The target is cyanate hydratase from Hyphomicrobiales.

Target sequence: MSNVTSLNATDAGPAPLMSKLEMTELVMAAKFTKGLSWKEISEAAGMSDVFVVSACLGQNTLPKEAAAKVAAVLGLGNRTKDVEIALQLPPKKGQEAETVSKDPLIYRFFEITYVYGDTIKELIHEEFGDGIMSAIDFDLKVERVANPKGDRVQVTMSGKFLPYNQW

Starting nanobody, numbered sequentially rather than by an antibody scheme: QVQLQESGGGLVQPGGSLRLSCAASGRTSGTVSVSWFRQAPGKEREFVAVALWSTGKTFYADSVQGRFTVSRDDAKNTVYLQMNSLKPEDTAVYYCAIERLAGAFDYDVYWGQGTQVTVSA

The two are predicted to dock like this:
């Protein structure tokens, strides 16, 4: 006969916070089973799809109201509050810089791919399916965009989508 | 800039119904979603519902699923929250919020003033 080894959850002491990895696993599973697009999730959050996807992958922090909307849209039952809290926690942003350029400007582009590479991959896969973006059939622009708060560097990349071939 | 005016709150008996309105004026182009939040005394503001502008899809908090319905009238620039089978725990100030693209990558959120809903015998 099994014994009751604990009282209710409130008597067991504080529960640990959900890890970013567990949060991401729950988010990805819910998104898939509910057939939700990142566009729909980001529209509900009222934030760019890049930023929302990054946060769901554990790489950014959502404001409280946005986190509540994202968690509710995903419909995570008794895990909804845990995911809502996890979306608000700051990520650990680190780098293994030994394999990247030492030039500060160029390093920023490596940092972008380290922080946002998986986010970009998720968006490309949703739009195009499994494959890569060509760096040979490829256009790149660098522009100054005027802004009252300081001009912006705009880098535009456009490469042909190459679906994976079966070998 | 967007201005939001909620209306339709009031006192209602348990099991009753109310319809809240959120009338938007000003620059509403670029709206991506409209949401409802509520705040009971001594509690944090909580999510109630959200409607996506482009598809019309709606999503609800578990506590109101099946009882509350969001709808909209584009001609009047108005979003509604139909609240049925009201319970005392639905007592709160209800706020609407609009999420809007302000630029290529910027989002603005605009909040209404709130309308009181009281559910009591």
């Amino acid at each position: 006969m099994s014994n009751v080894t604990s009282l209710n959850a409130t008597d067991a002491g504080p529960a640990p916070l959900m890890s970013k990895l567990e949060m991401t696993e729950l988010v990805m599973a819910a998104k898939f089973t509910k057939g939700l697009s990142w566009k729909e999730i980001s529209e509900a959050a009222g934030m760019s799809d890049v930023f929302v996807v990054s946060a769901c992958l554990g790489q950014n922090t959502l404001p409280k109201e946005a986190a509540a909307k994202v968690a509710a849209v995903l419909g995570l039952g008794n895990r909804t509050k845990d995911v809502e809290i996890a979306l608000q926690l700051p990520p650990k942003k680190g780098q293994e810089a030994e394999t990247v350029s030492k030039d500060p400007l160029i390093y920023r582009f490596f940092e972008i791919t380290y922080v946002y590479g998986d986010t970009i991959k998720e968006l490309i896969h949703e739009e195009f399916g499994d494959g890569i973006m060509s760096a040979i059939d490829f256009d790149l622009k660098v522009e100054r965009v005027a802004n009252p708060k300081g001009d912006r560097v705009q880098v535009t990349m456009s490469g042909k989508f190459l679906p994976y071939n079966q070998w | 800039q967007v201005q939001l005016q909620e209306s339709g709150g009031g006192l209602v008996q348990p099991g009753g119904s109310l319809r809240l309105s959120c009338a938007a004026s000003g620059r509403t182009s670029g709206t991506v979603s409209v949401s409802w939040f509520r705040q009971a005394p001594g509690k944090e503001r909580e999510f109630v519902a959200v409607a996506l502008w482009s598809t019309g899809k709606t999503f609800y908090a578990d506590s109101v699923q099946g009882r509350f319905t969001v709808s909209r009238d584009d001609a009047k620039n108005t979003v509604y929250l139909q609240m049925n089978s009201l319970k005392p725990e639905d007592t709160a100030v209800y706020y609407c919020a609009i999420e809007r693209l302000a630029g290529a990558f910027d989002y603005d959120v605009y909040w209404g003033q709130g309308t009181q809903v009281t559910v009591s015998a």

All structures and effects on binding described here are computed predictions, not laboratory measurements.

## Round 1: positions 33 and 59

Given asparagine in place of Ser33 and leucine in place of Phe59, the binder is predicted to bind the target less readily. In the parent, the best design so far, Ser33 in CDR1 hydrogen-bonds to the backbone of target Glu43, while Phe59 in CDR2 rests against target Leu36 and Val73.

The variant has no reliable pose, so its contacts are unknown. Asparagine may be too long for serine's hydrogen bond, or leucine may cover the hydrophobic patch less well than a ring. The starting design remains the parent.

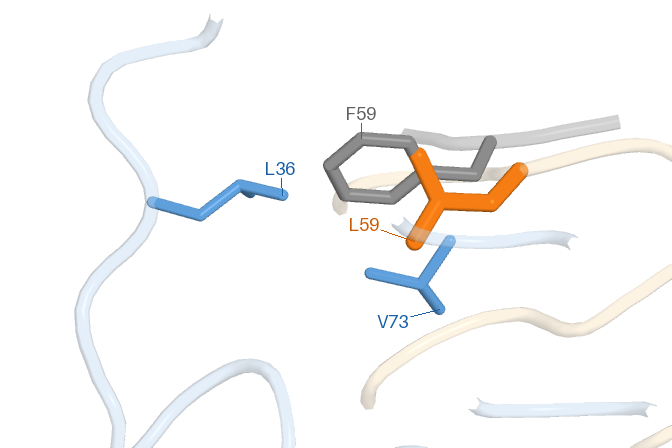
Leucine in place of Phe59 beside target Leu36 and Val73, with the old side chain gray, the new one orange and target residues blue. Only one of the repeated predictions is pictured each time, with dashes for its possible hydrogen bonds; a bond that most other predictions lack is treated as absent in the text.

## Round 2: positions 52, 53 and 102

Judged against the parent, isoleucine in place of Leu52, phenylalanine in place of Trp53 and glycine in place of Ala102 confer essentially no change in predicted binding. Ile52 in CDR2 meets target Glu40, Glu43 and Ala44 just as leucine does, as suits a side chain of equal size and similar hydrophobicity.

Positions 53 and 102 make no lasting contact before or after. Binder Thr55 now touches target Glu40, without evident benefit, and the parent stays.

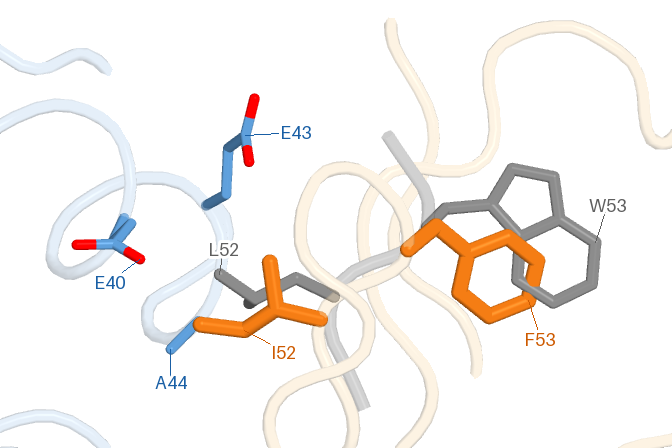
Isoleucine in place of Leu52 and phenylalanine in place of Trp53, with target Glu40, Glu43 and Ala44.

## Round 3: positions 59 and 102

When you put tryptophan in place of Phe59 and arginine in place of Ala102, predicted affinity for the target rises. Trp59 gives up target Leu36, lies against Ala72 and Val73, and hydrogen-bonds to the Val73 backbone. Tryptophan offers both a broad hydrophobic face and a ring NH, a donor that phenylalanine lacks.

Arg102 in CDR3 finds no steady partner, so Trp59 is the likelier contributor, though it is not tested alone. The gain comes despite binder Asp106 approaching the like-charged target Asp139, and despite lost contacts from binder Ser54, Lys57 and Tyr107 to target Glu43, Glu40 and Ser48, respectively. This variant becomes the parent.

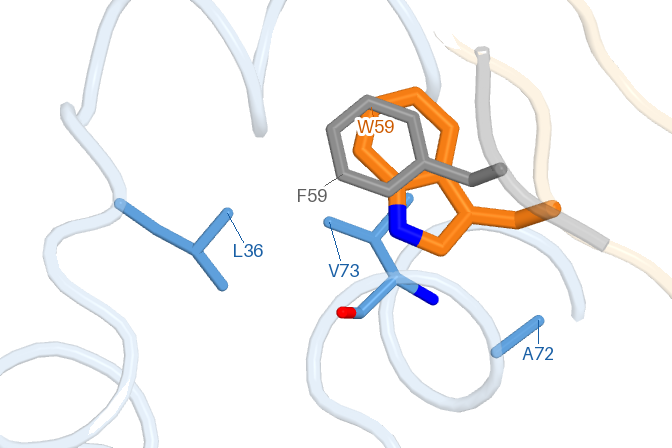
Tryptophan in place of Phe59, with target Leu36, Ala72 and Val73.

## Round 4: positions 33 and 105

Predicted affinity with arginine in place of Ser33 and histidine in place of Phe105 turns out much lower. In the parent, Phe105 in CDR3 lies along target Asp139, Leu140 and Lys141, and histidine offers a smaller, more polar ring.

Arginine might seem a natural partner for target Glu43, but Ser33 bonds to that residue's backbone, where a long side chain may not fit. No dependable pose emerges to tell these effects apart, and neither replacement is kept.

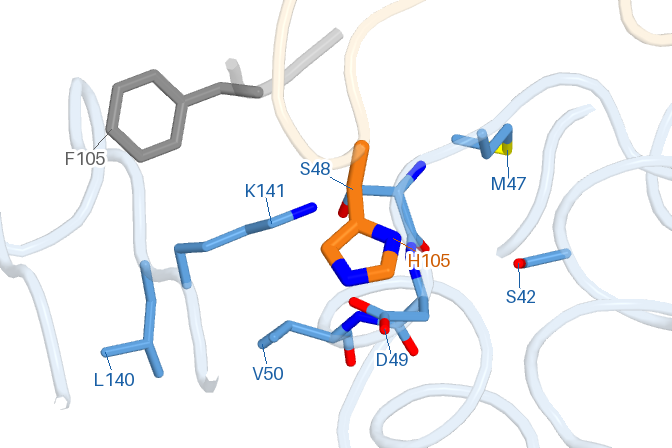
Histidine in place of Phe105, overlaid on the parent's pose, with target residues including Ser48, Leu140 and Lys141.

## Round 5: positions 54, 103 and 109

The variant with threonine in place of Ser54, serine in place of Gly103 and serine in place of Val109 outperforms the parent in predicted binding. Thr54 in CDR2 only grazes target Glu43, as serine does, and the two CDR3 positions remain without steady contacts.

Binder Lys57 again nestles against target Glu40, but the replaced residues' own contacts do not explain the gain. All three replacements pass into the new parent.

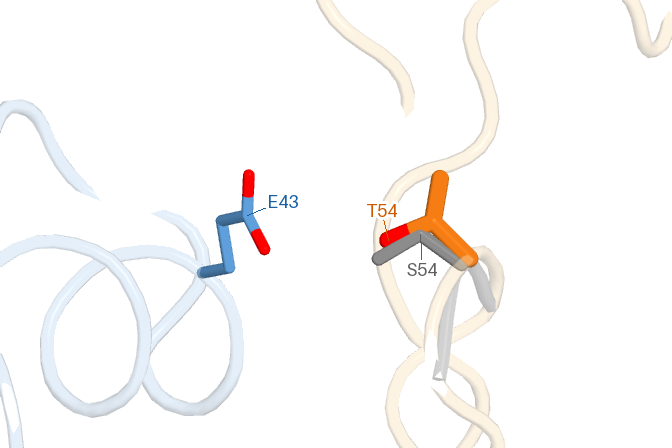
Threonine in place of Ser54, with target Glu43.

## Round 6: positions 33, 52 and 104

In this binder, isoleucine in place of Ser33, tyrosine in place of Leu52 and lysine in place of Ala104 sharply reduce predicted binding. The variant cannot be placed on the target with confidence.

Isoleucine has no hydroxyl to offer the target Glu43 backbone, and tyrosine may crowd the helix that Leu52 touches. Ala104 in CDR3 bonds to target Lys141 through its backbone, so lysine there could bring like charges together. Any of these might be responsible, and the parent stands.

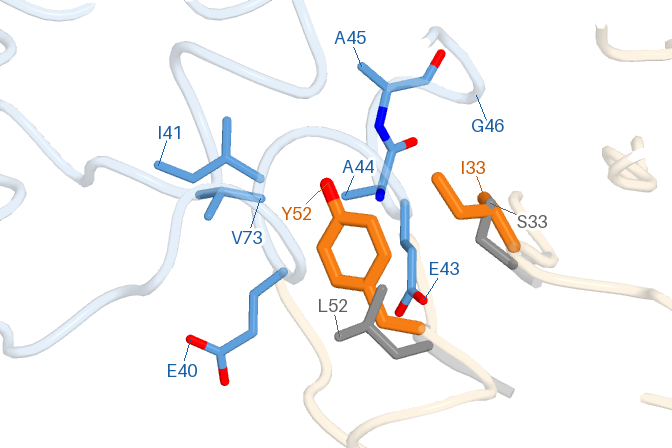
Tyrosine in place of Leu52 and isoleucine in place of Ser33, overlaid on the parent's pose, with target residues including Glu40, Glu43 and Ala44.

## Round 7: positions 52 and 104

Carrying glycine in place of Leu52 and valine in place of Ala104, the binder is expected to bind about as before. The pose shifts, however. Gly52 keeps only a faint touch on target Glu43. Val104 trades the bond to target Lys141 for backbone hydrogen bonds to Ser48 and Asp139, and settles against the target's Val50, Asp139 and Leu140.

Binder Ser33 and Trp59 lose their hydrogen bonds, and binder Val32 moves from target Glu43 to Gly46. Meanwhile, Ser33 reaches target Ala44 and binder Ser35 bonds to target Lys69. Gains and losses appear to cancel, and the parent is retained.

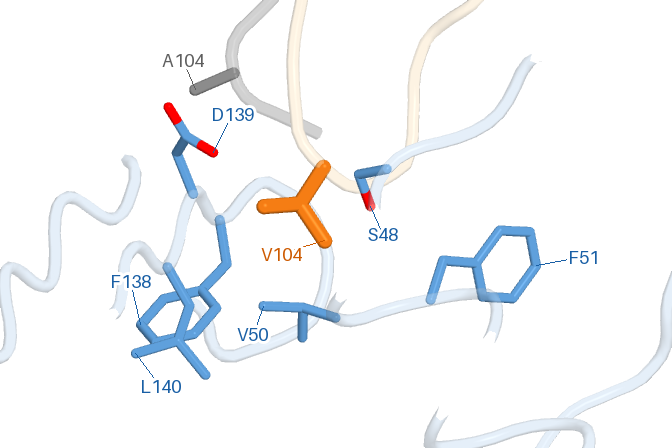
Valine in place of Ala104, with the parent overlaid on the new pose and target residues including Ser48, Val50, Asp139 and Leu140.

## Round 8: positions 33 and 59

Compared with the parent, tryptophan in place of Ser33 and phenylalanine in place of Trp59 confer greatly diminished predicted binding. No trustworthy pose remains.

Phenylalanine cannot make Trp59's hydrogen bond to target Val73, yet the starting design docks with it. Suspicion therefore falls mainly on Trp33, a bulky ring where a small hydroxyl meets the target Glu43 backbone. Both replacements are dropped.

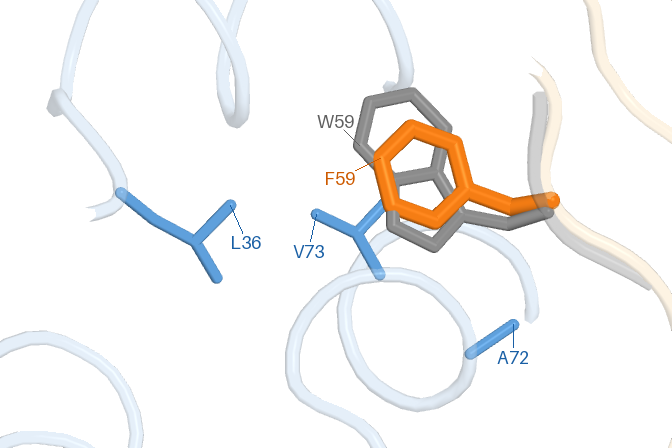
Phenylalanine in place of Trp59, overlaid on the parent's pose, with target Leu36, Ala72 and Val73.

## Round 9: positions 54 and 107

When you put arginine in place of Thr54 and aspartate in place of Tyr107, predicted affinity roughly holds. Arg54 forms a salt bridge with target Glu43 but also lies against the positively charged target Lys39.

Asp107 in CDR3 loses tyrosine's contacts with target Gly46 and Met47, and binder Phe105 lets go of target Leu140 and Lys141. The repulsion and lost packing may offset the new salt bridge. The parent is unchanged.

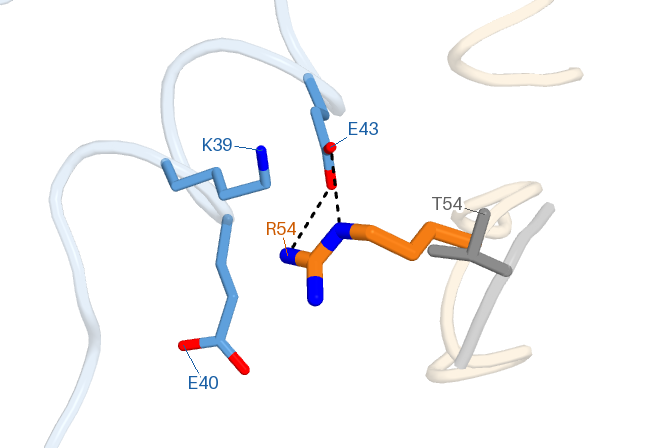
Arginine in place of Thr54, with target Lys39, Glu40 and Glu43.

## Round 10: positions 52 and 57

With lysine in place of Leu52 and serine in place of Lys57, modelled affinity comes out far lower. The variant has no settled pose.

Serine cannot reproduce the salt bridge from Lys57 to target Glu40. Lys52 keeps a positive charge near the target's glutamates, but Leu52 also covers target Ala44, and partly burying a charge there could be costly. Neither replacement goes forward.

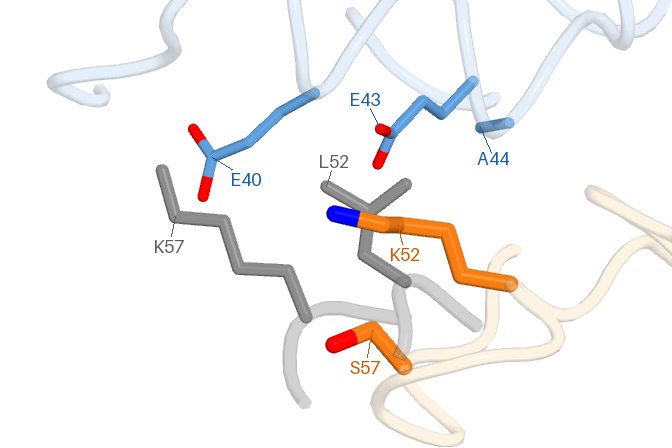
Lysine in place of Leu52 and serine in place of Lys57, with target Glu40, Glu43 and Ala44.

## Round 11: positions 50 and 52

In predicted binding, the variant with tyrosine in place of Val50 and aspartate in place of Leu52 falls far short of the parent. Its placement on the target is uncertain.

In the parent, binder Val50 in CDR2 sits against target Ala44, where tyrosine may lack room. Asp52 would exchange a hydrophobic contact for a negative charge beside target Glu40 and Glu43, which probably repel it. The parent carries on.

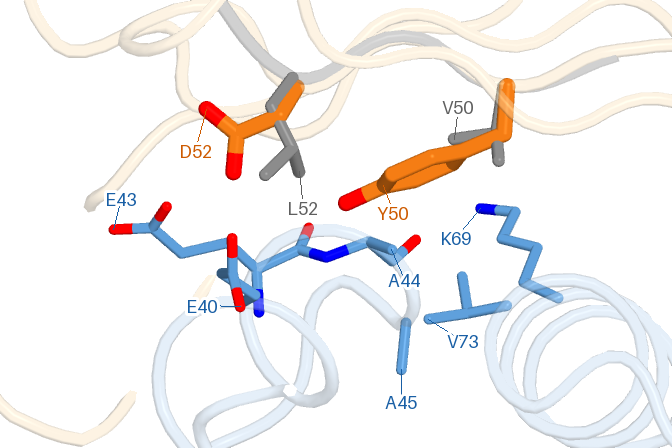
Tyrosine in place of Val50 and aspartate in place of Leu52, overlaid on the parent's pose, with target residues including Glu40, Glu43 and Ala44.

## Round 12: positions 99, 105 and 107

Here, phenylalanine in place of Glu99, leucine in place of Phe105 and isoleucine in place of Tyr107 greatly weaken predicted binding. These CDR3 changes leave no credible pose.

Glu99 touches target Gly46 and forms a salt bridge with target Lys69, which phenylalanine cannot do. The other replacements remove rings lying against target Gly46 and Met47, and against Asp139 to Lys141 and Thr156. Round 9 tolerates losing Tyr107, so the missing acid is a plausible cause, though not an isolated one. The parent stays.

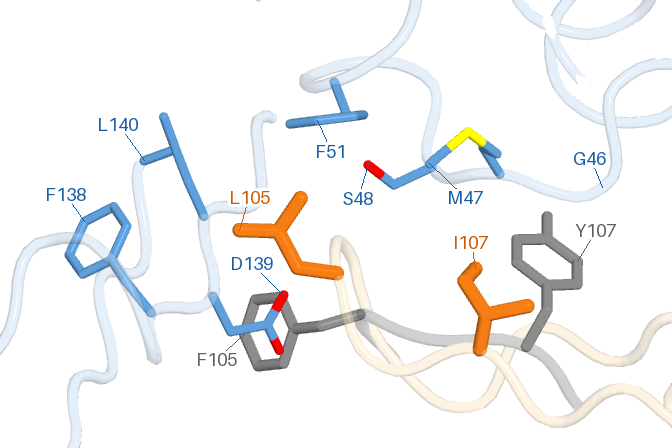
Leucine in place of Phe105 and isoleucine in place of Tyr107, with target residues including Gly46, Met47, Asp139 and Leu140.

## Round 13: positions 33, 57 and 105

Fitted with tyrosine in place of Ser33, phenylalanine in place of Lys57 and glutamate in place of Phe105, the binder is predicted to bind much less readily. No convincing complex is found.

Tyrosine has a hydroxyl, but holds it much farther out than serine does, probably too far for the bond to target Glu43. Phe57 cannot pair with the charge of target Glu40, and Glu105 would bring an acid near target Asp139. All three are discarded.

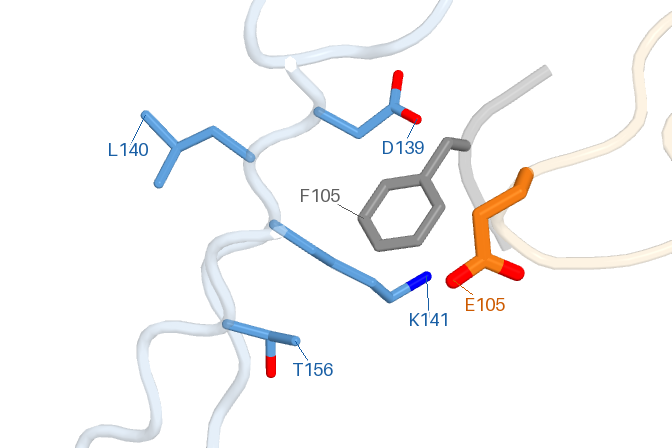
Glutamate in place of Phe105, overlaid on the parent's pose, with target Asp139, Leu140, Lys141 and Thr156.

## Round 14: positions 54, 99 and 105

Set against the parent, serine in place of Thr54, aspartate in place of Glu99 and glycine in place of Phe105 confer improved predicted binding. Asp99 keeps both the contact with target Gly46 and the salt bridge with Lys69. Binder Val50 now also reaches that lysine, perhaps because the shorter acid draws it closer.

Ser54 still just brushes target Glu43, and binder Lys57 loses its packing against target Glu40 while keeping the salt bridge. Gly105 gives up all the ring's contacts and only skims target Ser48, so that ring is evidently dispensable here. No single replacement can be credited, and together they make the new parent.

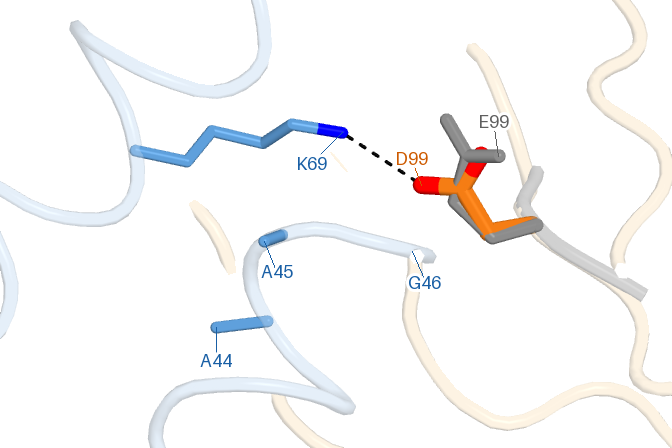
Aspartate in place of Glu99, with target Ala44, Ala45, Gly46 and Lys69.

## Round 15: positions 33, 99 and 107

When you put phenylalanine in place of Ser33, threonine in place of Asp99 and aspartate in place of Tyr107, predicted affinity falls steeply. The pose is no longer well defined.

Phe33 cannot make serine's hydrogen bond to target Glu43, and neutral Thr99 cannot form a salt bridge with target Lys69. Asp107 removes the ring lying along target Gly46 to Ser48, but since round 9 tolerates it, the other two are likelier causes. The parent is kept.

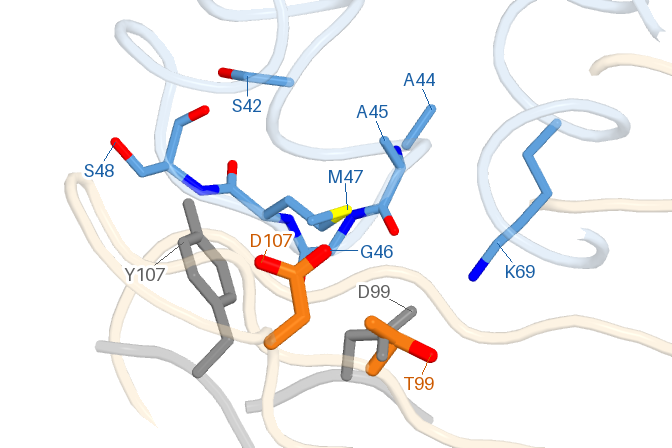
Aspartate in place of Tyr107 and threonine in place of Asp99, overlaid on the parent's pose, with target residues including Gly46, Met47, Ser48 and Lys69.

## What the predictions favor

The best design comes from round 14, with a confidently modelled interface and far better predicted binding than the start. It carries Trp59, Asp99, Arg102, Ser103, Gly105 and Ser109, with position 54 back to serine.

Final sequence: QVQLQESGGGLVQPGGSLRLSCAASGRTSGTVSVSWFRQAPGKEREFVAVALWSTGKTWYADSVQGRFTVSRDDAKNTVYLQMNSLKPEDTAVYYCAIDRLRSAGDYDSYWGQGTQVTVSA

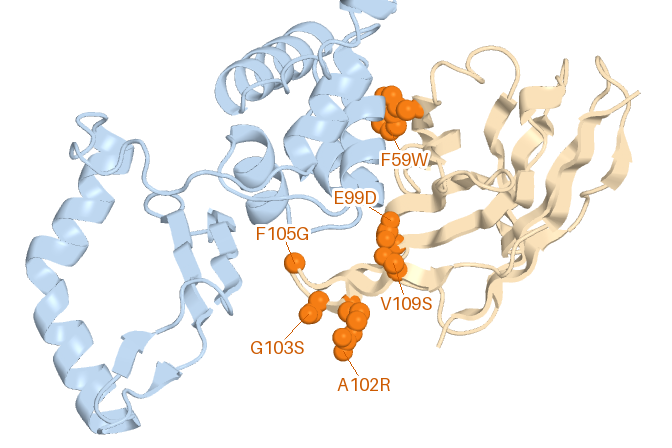
The final complex, with the target pale blue, the binder pale orange and side chains that differ from the start as orange spheres.

Along the target helix bearing Glu40, Glu43 and Ala44, the predictions favor a small hydrogen-bonding serine at binder position 33, aliphatic residues at 32, 50 and 52, and a lysine at 57 to pair with Glu40. At target Ala72 and Val73 they favor tryptophan at 59, which both packs and donates a hydrogen bond. Target Lys69 is best met by an acid at 99, aspartate in the best design.

The binder's framework, never varied, also contributes: Phe37, Phe47 and Trp111 cover the target helix from Glu65 to Ala72, and Glu44 pairs with target Lys64. In CDR3, Tyr107 lies along target Gly46 to Ser48 and the Ala104 backbone bonds to target Lys141, though both contacts can be traded for others. Position 105 needs no ring.

The predictions argue against enlarging Ser33, putting bulky rings at 50 or 52, placing a charge at 52, or removing the charge at 57 or 99. Each of these is tried only alongside other replacements, so these cautions are inferences, with the firmest support at position 33.